# Reading a minibinder's interface with phosphoserine phosphatase

The starting design is a 64-residue minibinder whose first strand runs between two strands of its target, phosphoserine phosphatase from Clostridium sp. BL8, hydrogen-bonding to both.

Target sequence: MKCIVITVGPKQVAKVVCDIWGFDDYYGSDYEVVHEEFTGTIVNYIGAEEKIQCLKDYCEKNVINPEECVAVGDGSTDIPMFRYCGKSIAINSSSKVRENAMYAVDTEDLRDILKYIT

Starting design: MLVVFLFDLLGIRDIEEDYYRYRLGGLEIVARREDSDDEDVDVYEVEVFYNDKVKLRFRQRLKR

This is the structural model for those sequences.
């Protein structure tokens, strides 16, 4: 089983998440940094459409079919990905987001999604 | 099989509050709005923790 993170947020945060959870790769928005501070300018934005492209790129390199993918998301920008992947899990999300996923869970323990993956 | 985690992870442009907290799997992200003289910009102080140890700290500006 491979795991990746794709976020609208800063790629630096995605890297931390990838490292602490032992994921295989990460993608995040390119926020401008000057003198070790974020300036507020986004150099490369990863929104809903860009998240799908990141997944396509990863799947192409690794020979993975989208129907083999499980999307786990918490925000409205994830709804298009829920429709693209073979399975979807809304986690800690609003009712609007939950209504667009196959499964929904509210938890602080990441292990609680495993029953929907296997 | 691939599991894709799509967390917004400080998609702060959707945050309407002075304070943001996210907790999952030992990860904690805390963002607090700071006072700003610029009415067109919100500034957040952000800390990312894993098991109560700081992994990343930064300030993030967002235009309104």
């Amino acid at each position: 089983m491979k795991c990746i993170v794709i976020t609208v947020g800063p790629k630096q945060v995605a890297k931390v998440v990838c490292d602490i959870w032992g994921f295989d790769d990460y993608y995040g928005s390119d926020y401008e940094v000057v003198h070790e501070e974020f300036t507020g300018t986004i150099v490369n934005y990863i929104g809903a459409e860009e998240k799908i492209q990141c997944l396509k790129d990863y799947c192409e390199k690794n020979v993975i079919n989208p129907e083999e993918c499980v999307a786990v998301g918490d925000g409205s920008t994830d709804i298009p990905m829920f429709r693209y992947c073979g399975k979807s899990i809304a986690i800690n999300s609003s009712s609007k987001v939950r209504e667009n996923a196959m499964y929904a869970v509210d938890t602080e323990d990441l292990r609680d999604i495993l029953k929907y993956i296997t | 099989m691939l599991v894709v985690f799509l967390f917004d992870l400080l998609g702060i442009r959707d945050i309407e509050e002075d304070y943001y907290r996210y907790r999952l799997g030992g990860l904690e992200i805390v963002a607090r709005r700071e006072d700003s003289d610029d009415e067109d910009v919100d500034v957040y102080e952000v800390e990312v923790f894993y098991n109560d140890k700081v992994k990343l700290r930064f300030r993030q500006r967002l235009k309104r």

After that strand, a binder loop passes target Lys51, Asp74 and Asp78. The binder's other strands rest against a helix carrying target Val13, Val17, Ile20 and Trp21, and reach loops around target Phe38 and Glu108.

Every structure and binding effect here comes from computation, with nothing measured. Each round makes substitutions in the incumbent, the best design so far, and is compared with it.

## The first strand and the helix face

Problem 1: Is Val3 to Pro something I'd regret ordering, binding-wise?

Solution: Probably; predicted binding gets worse. In the binder's first strand, Val3 makes backbone hydrogen bonds with target Lys2 and Ile4. Proline still touches target Met1, Cys3 and Ile117, but it has no backbone NH and loses the Lys2 bond, which likely weakens the strand pairing.

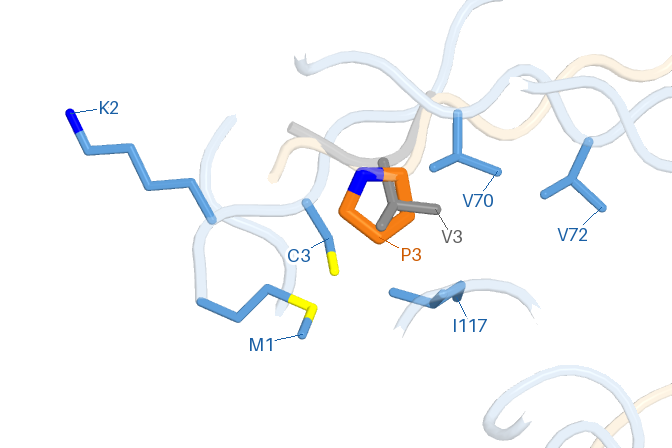
Val3 to Pro near target Lys2, Cys3 and Ile117, with the old side chain gray, the new one orange and target residues blue. These views use one predicted model apiece and draw its polar contacts as dashes; the description keeps to bonds found in a majority of the models.

Problem 2: Good or bad for binding: Leu27 to Asn?

Solution: Very bad, the prediction says. Leu27, on the binder's third strand, covers target Val17, Ile20 and Trp21. With asparagine, no reliable binding arrangement emerges. A small polar amide is presumably a poor cover for this greasy patch.

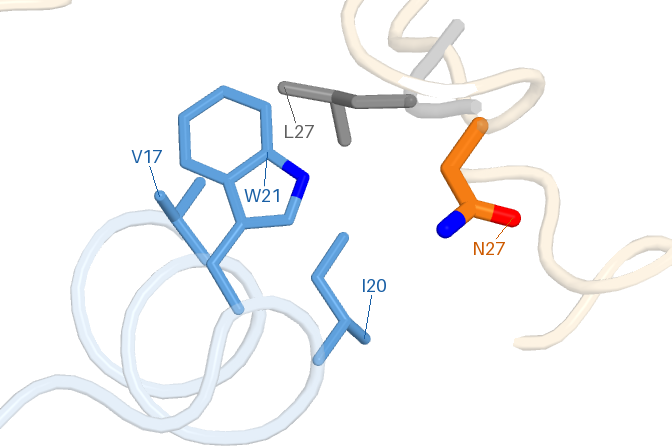
Leu27 to Asn, overlaid on the earlier pose, beside target Val17, Ile20 and Trp21.

Problem 3: Verdict on Phe7 to His, Leu24 to His and Arg61 to Thr?

Solution: Strongly detrimental in the model, which cannot place this binder with any certainty. In the incumbent, Phe7 and Leu24 both touch target Trp21 and Ile91, while Arg61 meets target Thr39. Histidines may be too polar for that hydrophobic surface, but the three effects cannot be separated.

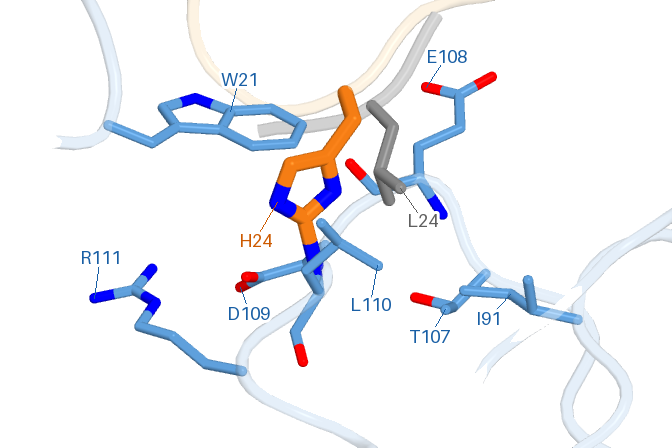
Leu24 to His among target Trp21, Ile91, Glu108 and Leu110.

Problem 4: Would I regret ordering Leu2 to Glu?

Solution: Not really; predicted binding is about unchanged. Glutamate gives up leucine's contacts with target Cys3, Ile4 and Tyr58, but hydrogen-bonds to the backbone of target Lys2. Its own backbone still pairs with target Glu68 and Val70, which may matter more than the side chain here.

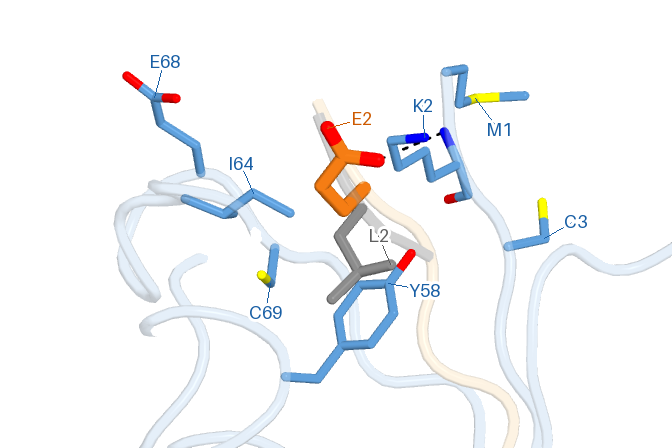
Leu2 to Glu near target Lys2, Tyr58, Ile64 and Cys69.

## The loop after the first strand

Problem 5: Good or bad for binding: Leu6 to Arg with Phe58 to Leu?

Solution: Bad, by a large predicted margin. Binder Leu6 sits among target Ile6, Lys51, Asp78 and Met81. Arginine gains a salt bridge to Asp78, but brings positive charge near Lys51 and loses the backbone bond to it. On the fifth strand, Leu58 keeps target Phe38 and loses target Val13. Crowding and repulsion at position 6 are plausible causes, though untested alone.

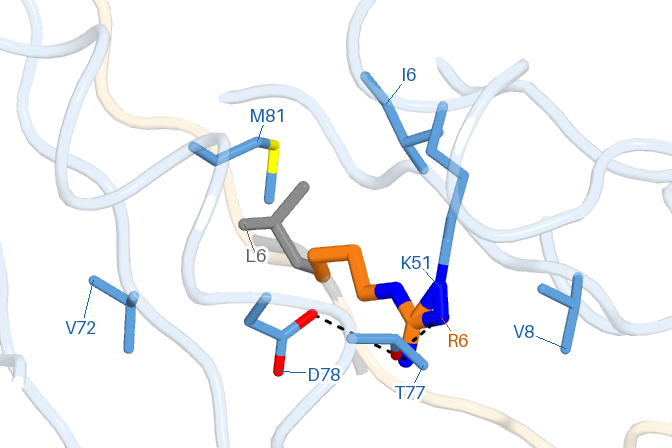
Leu6 to Arg beside target Lys51, Thr77, Asp78 and Met81.

Problem 6: Verdict on Arg13 to Glu?

Solution: Neutral, as predicted. Binder Arg13 leans on target Tyr45, whereas glutamate only grazes target Val8 and Tyr45. Tolerance of a charge reversal suggests that this loop position contributes little.

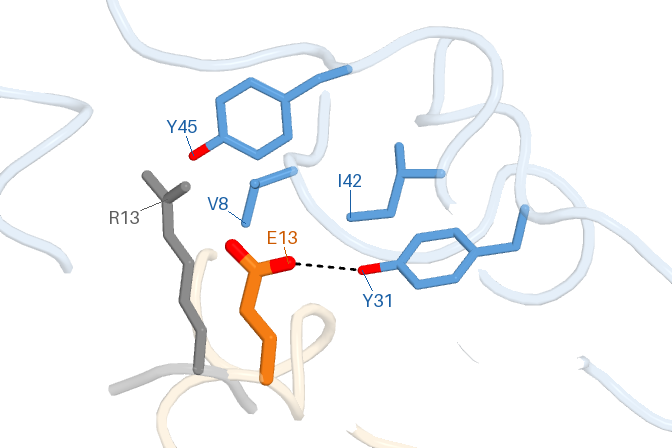
Arg13 to Glu near target Val8 and Tyr45.

Problem 7: Is Leu6 to Gly an order I'd regret?

Solution: No, it improves predicted binding, and Gly6 enters the incumbent. Leucine's side-chain contacts vanish, but the backbone bonds to target Lys51 and Val72 remain. Binder Val3 now reaches target Val70, and binder Val4 reaches target Met81. Glycine's small size and flexibility may let the strand settle better.

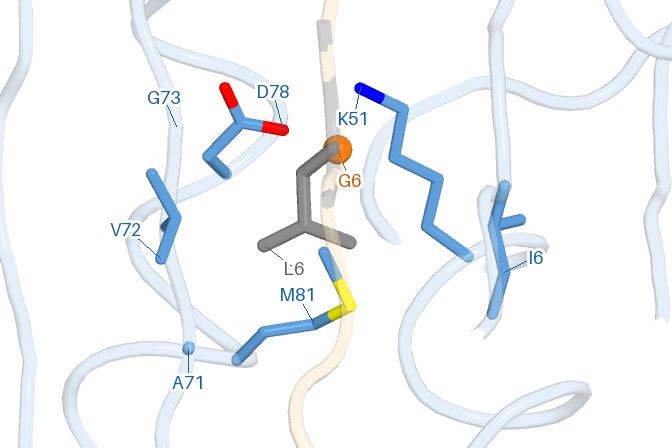
Leu6 to Gly near target Lys51, Val72, Asp78 and Met81.

## The binder's sheet and its neighboring loops

Problem 8: Good or bad for binding: Leu27 to Gln with Lys63 to Tyr?

Solution: Very bad in the model, which finds no dependable complex. Binder Leu27 lies against target Ile20 and Trp21, while binder Lys63 only skims target Gly40 and Thr41. Since asparagine alone has the same effect at position 27, the polar glutamine is the likelier cause.

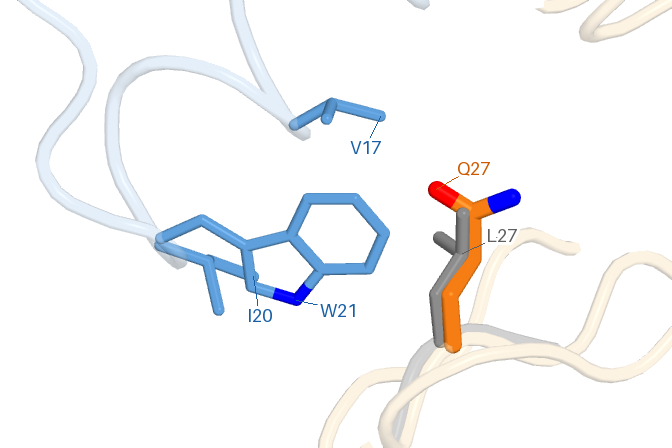
Leu27 to Gln beside target Val17, Ile20 and Trp21.

Problem 9: Verdict on Tyr22 to Leu with Val48 to Asn?

Solution: Strongly detrimental to predicted binding. The binder shifts, and position 22, formerly just within reach of target Asp74, meets target Val17. Val48, on the fourth strand, touches target Val16, but asparagine finds no lasting partner. Binder Asp8 also loses its backbone bond with target Gly9. Either substitution could drive the shift.

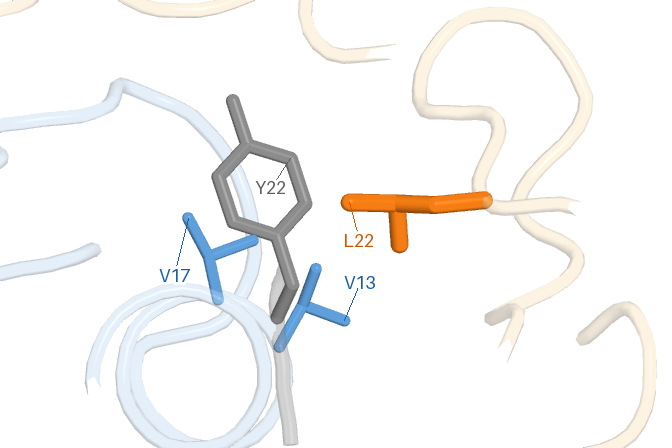
Tyr22 to Leu near target Val13 and Val17, with the old binder overlaid on the new pose.

Problem 10: Would I regret ordering Gly6 to Ala with Tyr50 to Leu?

Solution: Probably; predicted binding gets much worse. Binder Ala6 touches target Asp78 and Met81 but loses the backbone bond to target Lys51. Leu50, on the fourth strand, meets target Ile20 as tyrosine does. The lost bond may matter, but so may the lost aromatic ring.

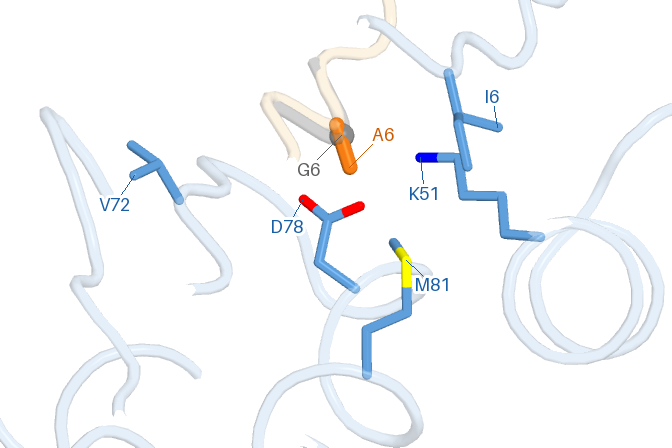
Gly6 to Ala near target Lys51, Asp78 and Met81.

Problem 11: Good or bad for binding: Leu24 to Phe with Leu27 to Phe?

Solution: Bad, with a large predicted loss. Binder Phe27 spreads further along the target helix, adding Val16 and Val17. Binder Phe24 keeps target Trp21 and gains Val17, but leaves Ile91, Thr107, Glu108 and Leu110, and binder Gly25 loses its backbone bond with Glu108. The two rings together seem too bulky, so shape likely matters alongside hydrophobicity.

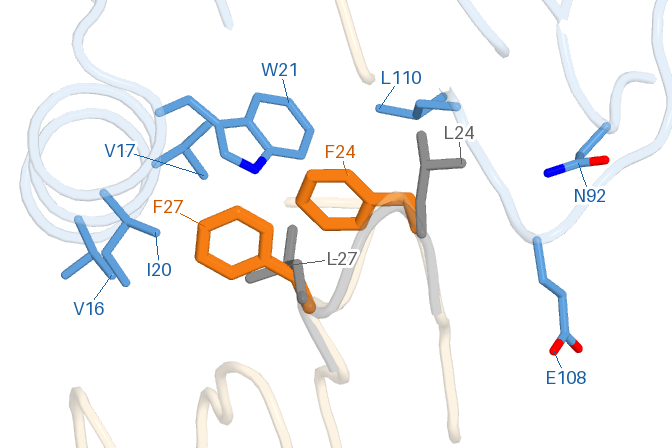
Leu24 to Phe and Leu27 to Phe around target Val17, Ile20, Trp21 and Leu110.

Problem 12: Verdict on Val4 to Ala, Leu24 to Gln and Phe58 to His?

Solution: Strongly detrimental, by prediction. Binder Ala4 keeps its strand pairing but no longer reaches target Ile6, Ala71 or Met81. Gln24 hydrogen-bonds to the backbone of target Thr107 and Glu108 while losing Ile91, and His58 retains only target Phe38. The new polar bonds apparently cannot offset the combined loss of hydrophobic contact.

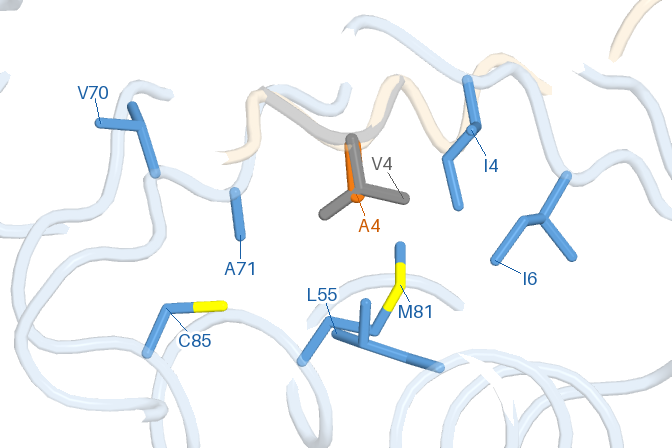
Val4 to Ala among target Ile4, Ile6, Leu55 and Met81.

## The loops and the fifth strand

Problem 13: Will I regret ordering Phe7 to Leu, Gly11 to Asp and Lys63 to Pro?

Solution: No, predicted binding improves, and all three join the incumbent. Binder Leu7 keeps the backbone bond to target Thr7 and contact with Trp21, while releasing Val72 and Ile91. Asp11 meets target Val8, and Pro63 stays peripheral. Binder Leu9, Leu10 and Ile12 gain target Val17, Pro10 and Tyr31, respectively. The loop may sit better, but no single substitution can take the credit.

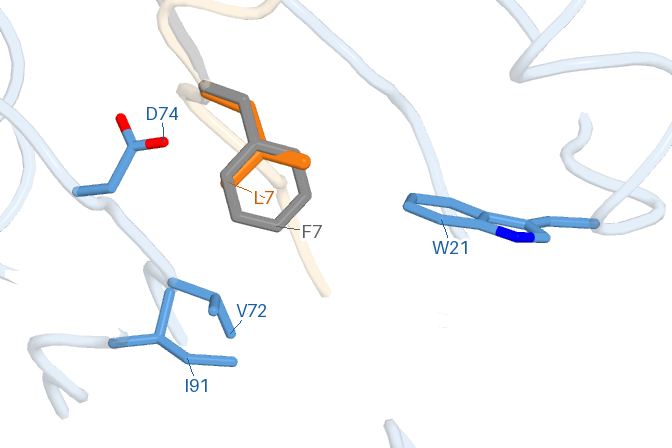
Phe7 to Leu near target Trp21, Val72, Asp74 and Ile91.

Problem 14: Good or bad for binding: Gly6 to Asn with Arg61 to Ser?

Solution: Very bad, in the prediction. Binder Asn6 hydrogen-bonds to target Lys51 and Asp78, but glycine's backbone bond to Lys51 is gone. Binder Arg61 now has a salt bridge with target Glu37 and backbone bonds with Phe38 and Gly40, all of which serine loses. Either site could explain the drop.

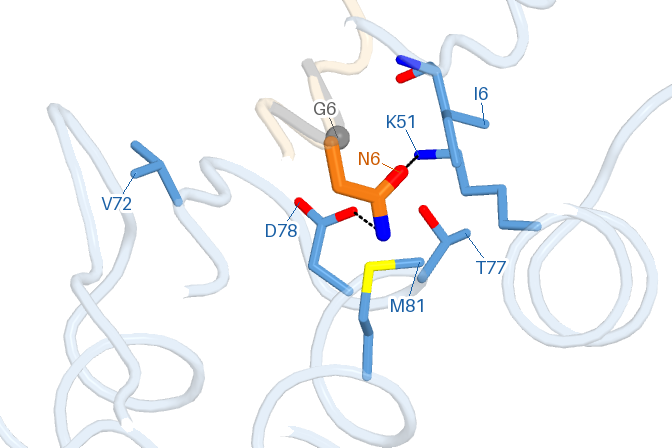
Gly6 to Asn beside target Lys51, Asp78 and Met81.

Problem 15: Verdict on Gly6 to Met, Arg23 to Lys and Phe58 to His?

Solution: Strongly detrimental to modelled binding. Binder Met6 reaches target Met81 and Phe82, again without the backbone bond to Lys51. Lys23 loses arginine's salt bridge to target Glu108, and His58 loses target Val13. The blame is uncertain, although filling the space at position 6 once more accompanies a loss.

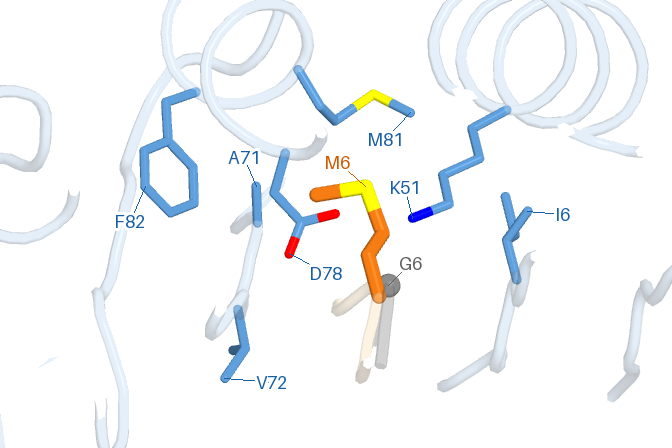
Gly6 to Met among target Lys51, Asp78, Met81 and Phe82.

Problem 16: Is Gly25 to Asp with Phe58 to Tyr something I'd regret ordering?

Solution: No, it improves predicted binding, and both pass into the incumbent. Binder Asp25 keeps the backbone bond with target Glu108 and gains Leu110, but loses the bond to Trp21 and approaches the like-charged Asp109. Tyr58 keeps target Phe38 and loses Val13, so that loss alone is unlikely to explain the leucine and histidine results. The contacts do not clearly account for this gain.

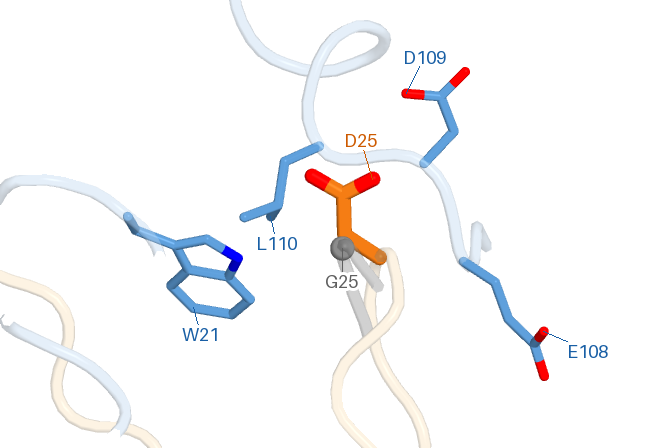
Gly25 to Asp near target Trp21, Glu108, Asp109 and Leu110.

## The strand, loop and helix contacts

Problem 17: Good or bad for binding: Asp8 to Gln with Leu56 to Met?

Solution: Neither, according to the model. Binder Gln8 gives up the salt bridge to target Lys51, but escapes repulsion from Asp74 and Asp78 and hydrogen-bonds to Thr77. These effects may cancel. Binder Met56 covers target Gln12, Val13 and Val16 just as leucine does.

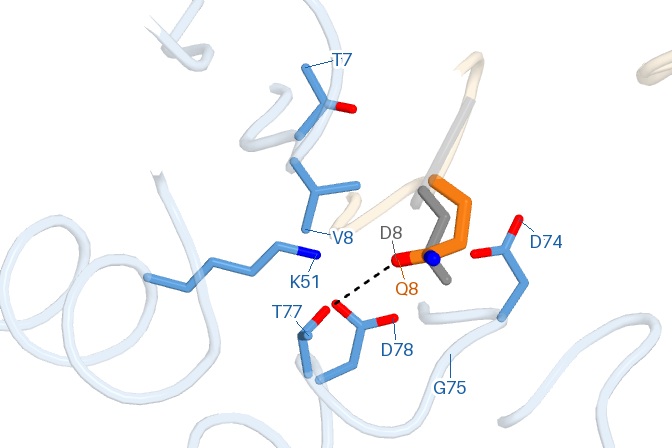
Asp8 to Gln among target Lys51, Asp74, Thr77 and Asp78.

Problem 18: Verdict on Val3 to Ile?

Solution: Neutral for predicted binding, so valine stays. Isoleucine adds contact with target Val70 and, unlike proline, keeps the backbone bonds with target Lys2 and Ile4. Intact pairing seems to count for more than an extra carbon.

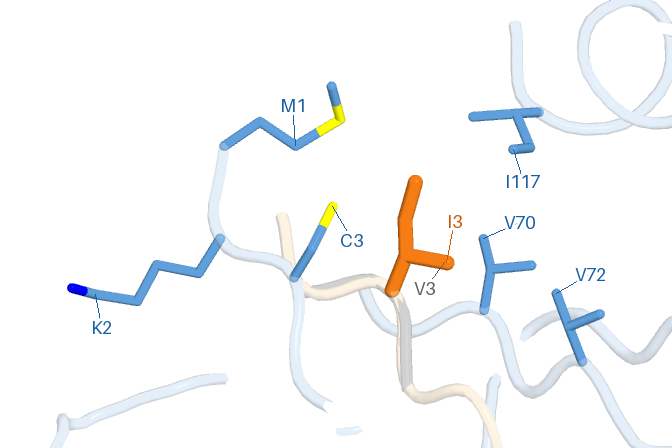
Val3 to Ile near target Lys2, Cys3, Val70 and Ile117.

Problem 19: Would I regret ordering Tyr50 to Ile?

Solution: Probably; predicted binding gets much worse. Isoleucine keeps target Ile20 and adds Val16, so the local contacts do not explain it. Further away, binder Asp8 loses its backbone bond to target Thr7, and binder Leu9 leaves Thr7 and Val13. Tyrosine may help hold the binder in position, which would also fit the result with Leu50 in round 10.

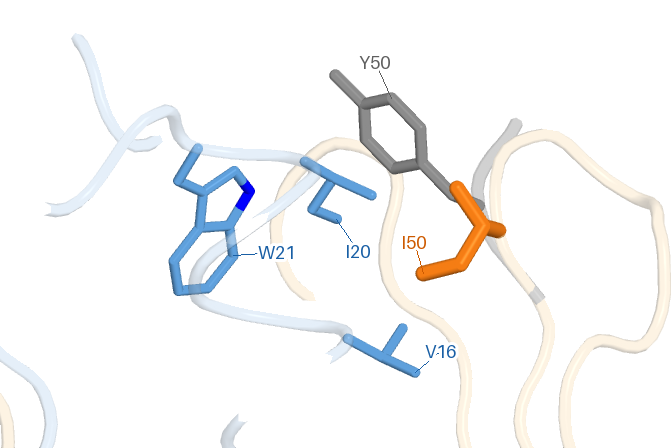
Tyr50 to Ile beside target Val16, Ile20 and Trp21.

## The whole interface

The best design is the incumbent from round 16, carrying Leu6 to Gly, Phe7 to Leu, Gly11 to Asp, Gly25 to Asp, Phe58 to Tyr and Lys63 to Pro. It is predicted to bind far better than the start, with a confidently modelled interface.

Final design: MLVVFGLDLLDIRDIEEDYYRYRLDGLEIVARREDSDDEDVDVYEVEVFYNDKVKLRYRQRLPR

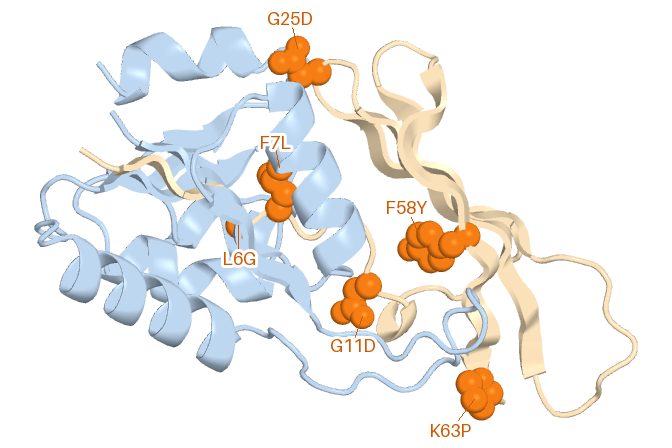
The final complex, with the target pale blue, the binder pale orange and side chains that differ from the start as orange spheres.

What does this target want? The predictions favor a binder strand whose backbone pairs with target Lys2, Ile4, Ile6, Val70 and Val72. Binder positions 3 to 5 carry hydrophobic side chains, with valine or isoleucine, rather than proline, at 3. Glycine is favored at 6: it beats leucine directly, and other replacements appear only in poorer, multiply substituted designs.

Around target Ile20 and Trp21, the predictions favor leucines at binder positions 24 and 27, supported by Leu7, Val48 and Tyr50. They argue against polar residues at 24 and 27, phenylalanines at both together, and an aliphatic replacement for Tyr50, with the clearest evidence at 27 and 50. Keeping binder Tyr58 against target Phe38 and binder Arg61 against target Glu37 also looks favorable, though neither is tested alone. Binder positions 2, 8, 13 and 56 tolerate the substitutions tried, while extra contacts that come at the cost of backbone pairing are generally best avoided.